# Substitutions in a minibinder against a Cellvibrionales MxaD family protein

Target, an MxaD family protein from a Cellvibrionales bacterium: MHEIIAQKNIKAPLAMIWALVEDFSNLDWYSPATKVEKIASNNPDRKGEIRRIHMANMPEPVDEVLDRIDSDNHSIYYHIPGTPMANYQVCVSLTDDPDGGVNAKWHASFTEITVEGLTPEMMISIMEDTYSNMLEEISQAVQAG

Starting minibinder, 73 residues: HIEEYIKKLKARGLDDDKIYYIITIIMPFAANRSDEEILEILLEVADNIIEAEAREAEEEDEEDEEEEEEEED

Structure prediction before any mutation:
Amino acid sequence: MHEIIAQKNIKAPLAMIWALVEDFSNLDWYSPATKVEKIASNNPDRKGEIRRIHMANMPEPVDEVLDRIDSDNHSIYYHIPGTPMANYQVCVSLTDDPDGGVNAKWHASFTEITVEGLTPEMMISIMEDTYSNMLEEISQAVQAG
Amino acid sequence: HIEEYIKKLKARGLDDDKIYYIITIIMPFAANRSDEEILEILLEVADNIIEAEAREAEEEDEEDEEEEEEEED
């Protein structure tokens, strides 16, 4: 099993950060996204909600599927079907830092690479950088407003 | 931009099916990067495929050569 971890201490109230994270299909804060479609779930806990993410220079959108929102622990779980990483699962979580601010963590895991030419190390590096940038964009969004 | 990626990957020696596949798979995860950075990633993947294919061909040749040497020894 392979893991991807990106973390950032964000100097903002936890509730402000959580408001962005828990609104799963709203990525207004994520600059590469040009359009995000919400495919609502019939489940009252929202499990199965899909965010369909359109990005510039991409022929096809990416679907991400909501698995669980745990508001008590400020954690949201989702997965991404159809990736080069088998069983790709993600958890985004927020914890208060006793020394100040909020520790925001993007934690993903996968079992193997399913595409020739890619290695686990390459994908870990790519995704660490991507999630770190997403955390930076969240930080900028909550500090600007 | 995609057309430039296709052109450079073709020049590297990949066939069209592998080129399209690599671009489709990688681009969602590199959307925050410049065209130059994306191209670097795509070319690294292409080089890994080409190296793996060359290694497989080399291993087949070495296996045949090893069998001949063992028989002679």

The target site was largely hydrophobic. It included loops around Pro32, Met55 to Pro59, Ile80 to Met85 and Val115 to Thr119, strand residues Val62 and Glu64, and a helical face from Met122 to Glu137. Below, three-letter names denote target residues, and binder residues are spelled out.

All structures and binding effects were computed, not measured. Each mutant was built on and compared with the reference, the best design up to that point.

Mutant 1. Threonine 24, in the binder's second helix and without a steady target contact, was changed to asparagine. No effect on affinity was expected. The asparagine rested on Pro59, apparently too small an addition to matter, and was not kept.

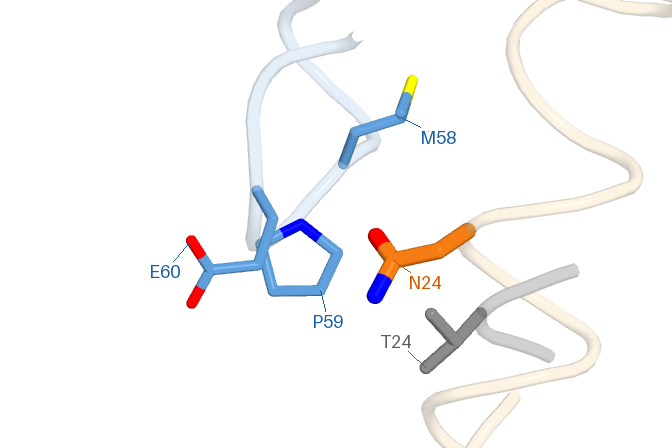
Threonine 24 to asparagine near Met58, Pro59 and Glu60, with the old side chain gray, the new one orange and target residues blue. Dashes in these pictures mark polar contacts in a single prediction; the text goes by what most predictions agree on, which may be fewer bonds.

Mutant 2. Proline 28, which lay against Met58 and Val62, was changed to tyrosine. The mutant showed a predicted affinity gain and became the reference. Tyrosine kept those partners, reached Met55 and Ile80, and hydrogen-bonded to Glu64. Its ring probably filled a hydrophobic patch that proline had covered only partly.

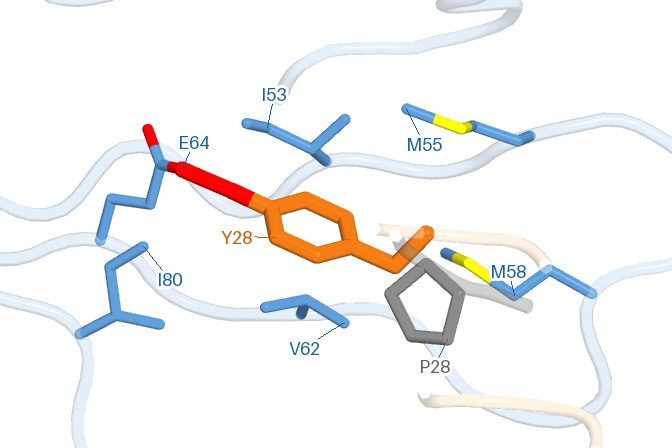
Proline 28 to tyrosine among Met55, Met58, Val62, Glu64 and Ile80.

Mutant 3. Methionine 27 to glutamine, tyrosine 28 to isoleucine and phenylalanine 29 to lysine came together. Methionine had touched Asn57 and Met58, tyrosine its Met55 patch, and phenylalanine a pocket including Ile80, Met85, Met123 and Met127. The set was a large predicted loss for binding, with no reliable placement on the target. Burying lysine's charge among methionines would be costly, but the substitutions could not be separated.

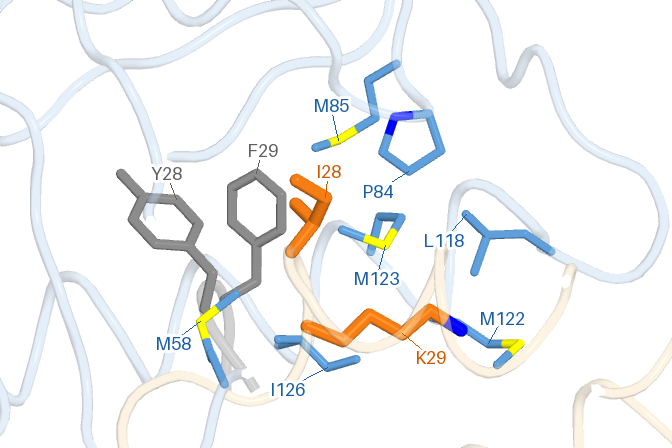
Phenylalanine 29 to lysine and tyrosine 28 to isoleucine, with Met58, Met85, Met123 and Ile126.

Mutant 4. Phenylalanine 29, seated in that pocket with its backbone hydrogen-bonded to Thr130, was changed to tyrosine. The predicted effect on affinity was detrimental. Tyrosine bonded to Thr83 and touched Pro84, but lost Ile80 and Tyr88. The oily pocket seemed to accommodate a hydroxyl poorly, even with a partner available.

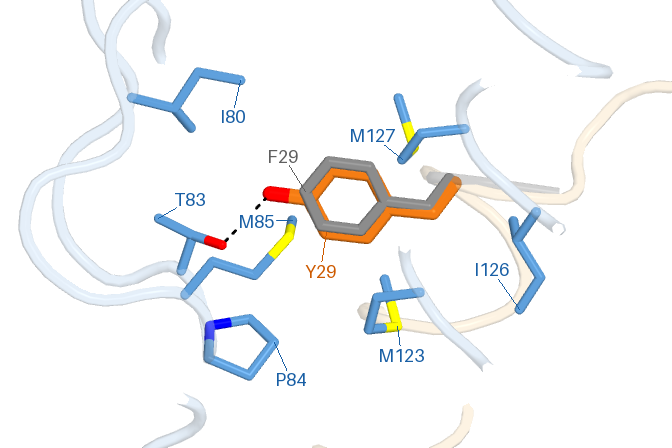
Phenylalanine 29 to tyrosine among Ile80, Thr83, Met85, Met123 and Met127.

Mutant 5. Histidine 1 to isoleucine accompanied arginine 33 to threonine. Histidine had grazed Asn57, while arginine had formed a salt bridge with Asp129. Predicted affinity fell. Neither new residue held a steady contact. The missing salt bridge was a plausible cause, although the paired substitution left that uncertain.

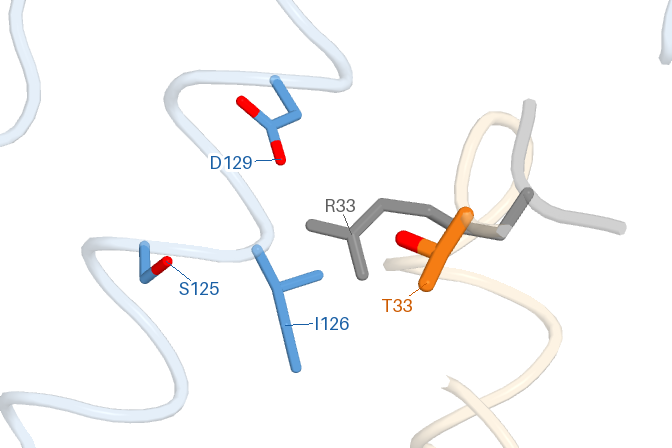
Arginine 33 to threonine near Ser125, Ile126 and Asp129.

Mutant 6. Alanine 30, a loop residue that brushed Ile126 and Thr130, was changed to asparagine. This was a loss for binding in the prediction. Asparagine only skimmed Ile126, and asparagine 32 lost its hydrogen bonds to Asp129 and Thr130. The larger side chain may have displaced the loop from the target helix.

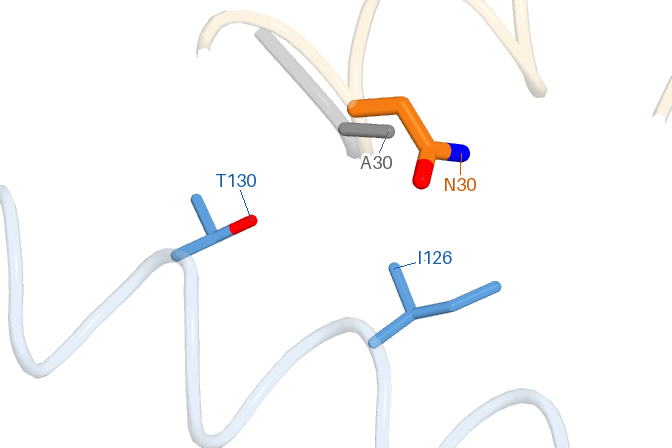
Alanine 30 to asparagine beside Ile126 and Thr130.

Mutant 7. Isoleucine 26, in the second helix and only marginally touching Leu118, was changed to tryptophan. The computed effect on affinity was strongly detrimental, and no dependable complex emerged. So light a contact did not explain this; the bulky ring may have disrupted the binder's own packing.

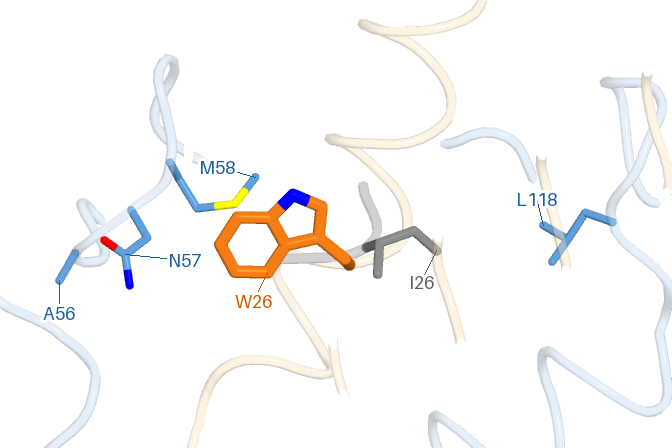
Isoleucine 26 to tryptophan, with Asn57, Met58 and Leu118.

Mutant 8. Alanine 31 to proline was paired with asparagine 32 to tyrosine. Alanine had touched Pro32 and Met55; asparagine had lain against Asn133 and bonded to Asp129 and Thr130. Predicted affinity rose, and both substitutions entered the reference. Proline added Thr130, while tyrosine spread across Tyr30, Pro32, Thr130, Asn133 and Met134 and hydrogen-bonded to Glu137. Broader packing and a stiffer loop could each have contributed.

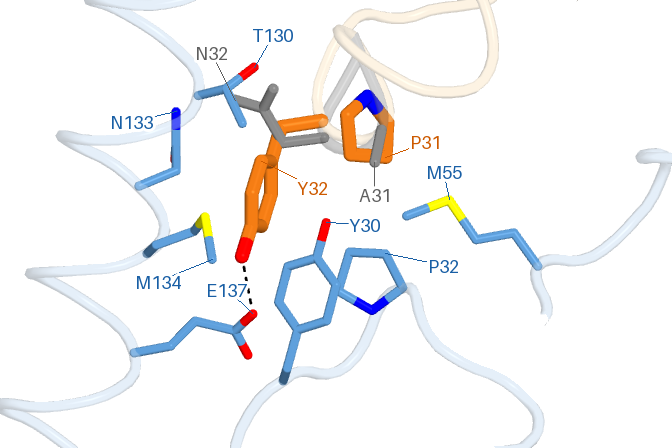
Alanine 31 to proline and asparagine 32 to tyrosine, with Tyr30, Pro32, Met55, Met134 and Glu137.

Mutant 9. The third helix received glutamate 44 to aspartate, valine 45 to threonine and asparagine 48 to leucine. Glutamate had touched Met122, valine Gly117 and Leu118, and asparagine had bonded to the Gly117 backbone. The set was predicted to be binding-neutral and was not kept. The Met122 contact and backbone bond vanished, but packing on Gly117 and Leu118 persisted, suggesting a tolerant edge of the interface.

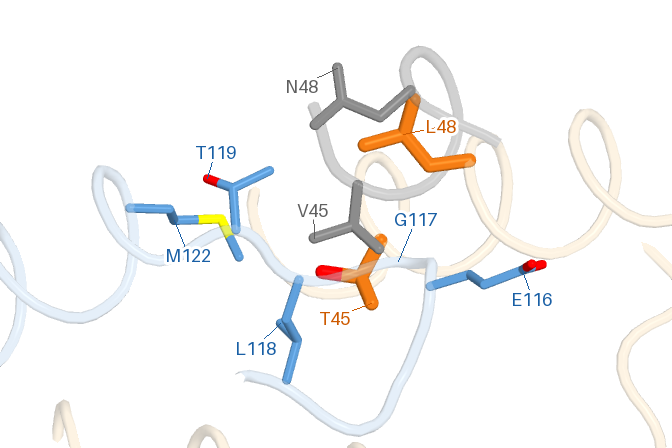
Valine 45 to threonine and asparagine 48 to leucine beside Gly117, Leu118 and Met122.

Mutant 10. Tyrosine 32, stretching from Tyr30 to Glu137 on the target, was changed to serine. The expected effect on affinity was detrimental. Serine offered just a hydrogen bond to Asn133. This suggested that tyrosine had mattered in mutant 8, and that a small polar group could not replace its broad surface.

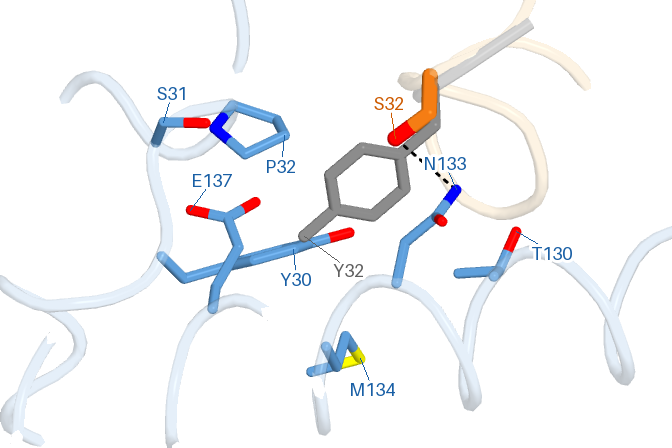
Tyrosine 32 to serine near Tyr30, Pro32, Asn133, Met134 and Glu137.

Mutant 11. Tyrosine 21, which touched Val115 and bonded to the Gly82 backbone, was changed to threonine. The mutant showed a predicted affinity gain and became the reference. Threonine kept only Val115, but isoleucine 25 now reached Val115 and Leu118, and phenylalanine 29 reached Pro84. The smaller residue probably let the helix settle more snugly.

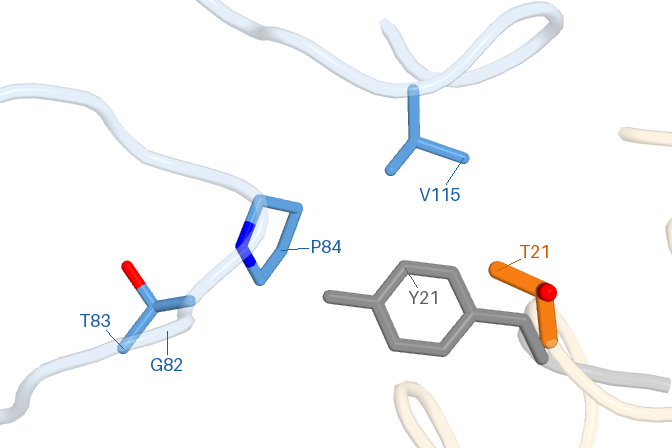
Tyrosine 21 to threonine near Gly82, Pro84 and Val115.

Mutant 12. Tyrosine 28, lying on Met55, Met58 and Val62 and bonded to Glu64, was changed to phenylalanine. The substitution was binding-neutral in the model, so tyrosine stayed. Phenylalanine lost the hydrogen bond, kept the packing and added Ile53. The ring therefore seemed more important than the hydroxyl.

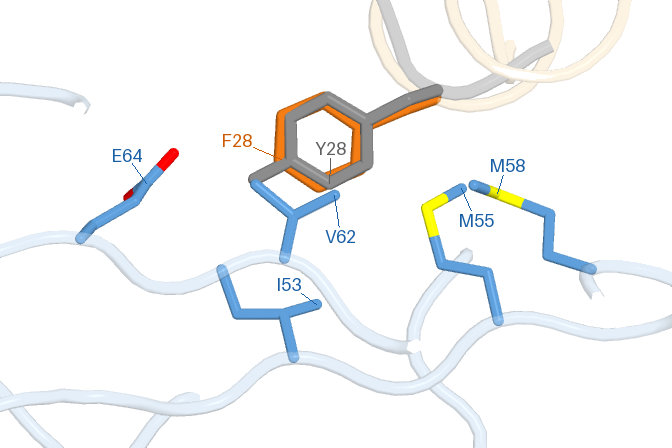
Tyrosine 28 to phenylalanine among Ile53, Met55, Met58, Val62 and Glu64.

Mutant 13. Glutamate 53, in the third helix near the similarly charged Glu116, was changed to glycine. No effect on affinity was expected, and the reference stood. Glycine made no lasting contact. Either the repulsion had been weak, or glycine's poor fit to helices offset its removal.

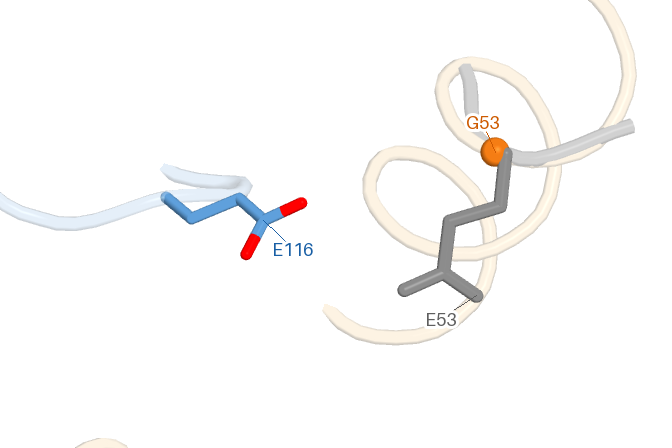
Glutamate 53 to glycine near Glu116.

Mutant 14. Tyrosine 32, with its broad packing and bond to Glu137, was changed to histidine. Predicted affinity fell. Histidine retained that bond and contact with Tyr30, Pro32 and Asn133, but lost Thr130 and Met134. The smaller, more polar ring apparently covered too little of the target helix.

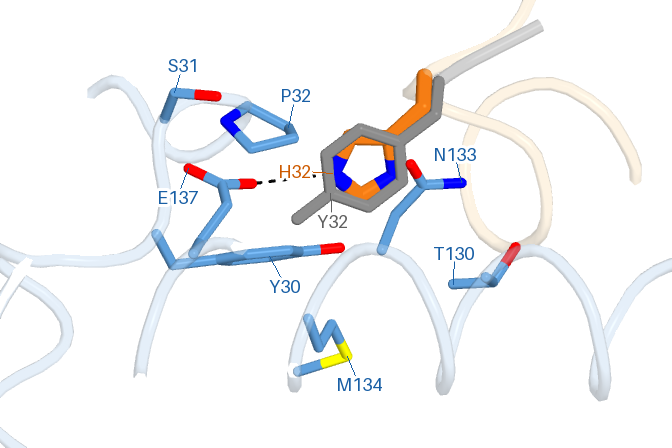
Tyrosine 32 to histidine among Tyr30, Pro32, Thr130, Met134 and Glu137.

Mutant 15. Isoleucine 25 to phenylalanine, methionine 27 to tryptophan and isoleucine 49 to tyrosine came together. Isoleucine 25 had touched Pro84, Val115 and Leu118, methionine Asn57 and Met58, and isoleucine 49 Glu116 and Gly117. The set was a large predicted loss for binding. Phenylalanine shifted toward Val62 and Gly82, tryptophan kept only Asn57, and tyrosine only Glu116. Lysine 18 also lost its salt bridge to Glu116. The combined bulk probably unseated the binder.

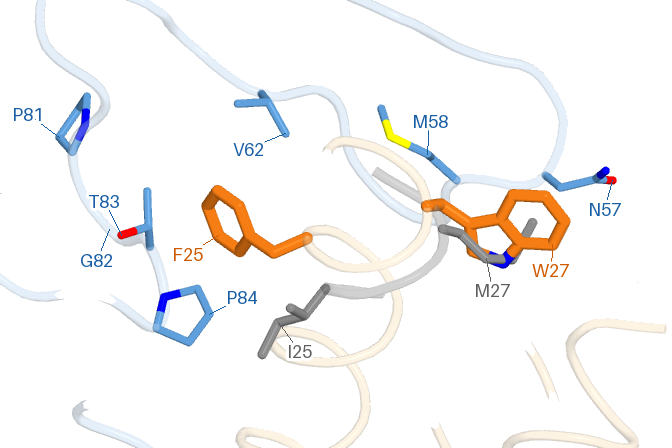
Isoleucine 25 to phenylalanine and methionine 27 to tryptophan, with Asn57, Val62, Gly82 and Pro84.

Mutant 16. Alanine 30 to aspartate accompanied arginine 33 to phenylalanine. Alanine had brushed Ile126 and Thr130, and arginine had paired with Asp129. The predicted effect on affinity was severely detrimental. Phenylalanine lay on Ile126 and Asp129, while aspartate brought a negative charge near Asp129. Together they likely turned attraction into repulsion.

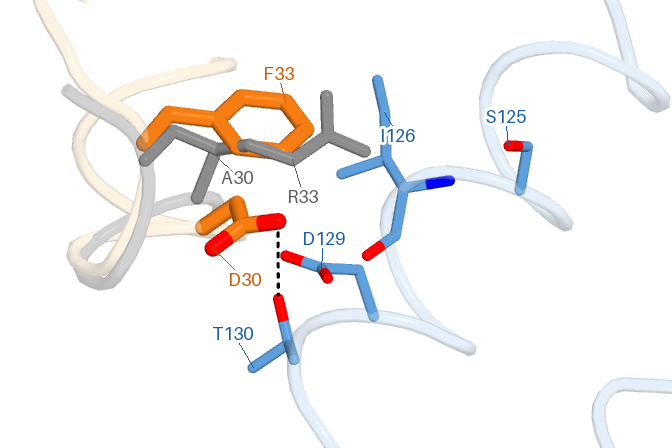
Alanine 30 to aspartate and arginine 33 to phenylalanine near Ile126, Asp129 and Thr130.

Mutant 17. Isoleucine 2 to arginine, threonine 24 to asparagine and glutamate 53 to arginine came together. Isoleucine had touched Asn57, threonine had grazed Met58, and glutamate had sat near Glu116. The mutant showed a predicted affinity gain, and all were kept. Arginine 2 bonded to the Asn57 backbone and touched Pro59, asparagine lay on Met58 and Pro59, and arginine 53 formed a salt bridge with Glu116. Asparagine alone had been neutral earlier, so the arginines were likelier contributors, though neither was isolated.

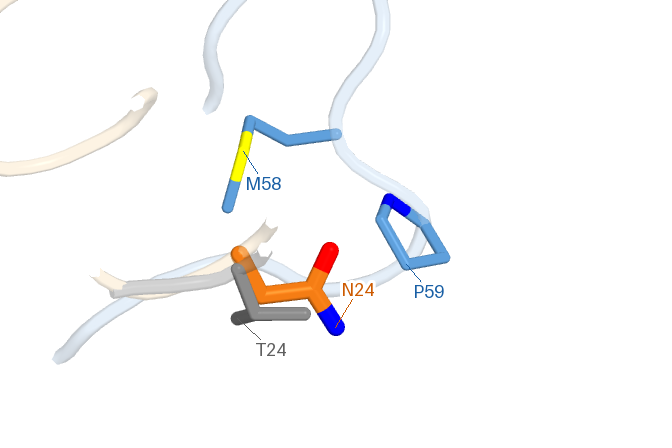
Threonine 24 to asparagine beside Met58 and Pro59.

Mutant 17 was the best design overall, with a confidently modelled interface and predicted binding far better than at the start. It carried arginine 2, threonine 21, asparagine 24, tyrosine 28, proline 31, tyrosine 32 and arginine 53.

Final sequence: HREEYIKKLKARGLDDDKIYTIINIIMYFAPYRSDEEILEILLEVADNIIEARAREAEEEDEEDEEEEEEEED

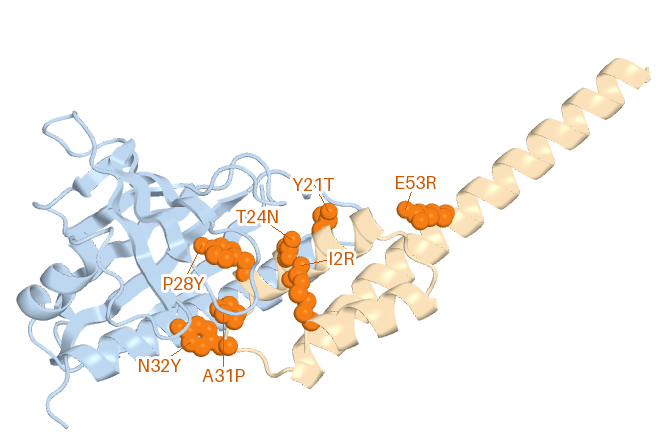
The final complex, with the target pale blue, the binder pale orange and side chains differing from the start as orange spheres.

For this target, the predictions favored an aromatic core on the binder: tyrosine or phenylalanine at 28 against Met55 and Val62, phenylalanine at 29 among Met85, Met123 and Met127, and tyrosine at 32 between Pro32 and Met134. Around it, they favored small residues at 21 and 30, and isoleucine at 25 and 26. Arginines facing Asp129 from 33 and Glu116 from 53, like arginine 2 and proline 31, were supported only by combined substitutions.

The predictions argued against a hydroxyl at 29, smaller polar residues at 32 and tryptophan at 26, and, less certainly, against a charge at 29, an acid near Asp129, or added bulk at 25, 27 and 49 together. Across the site, they favored well-fitted hydrophobic packing more consistently than individual hydrogen bonds.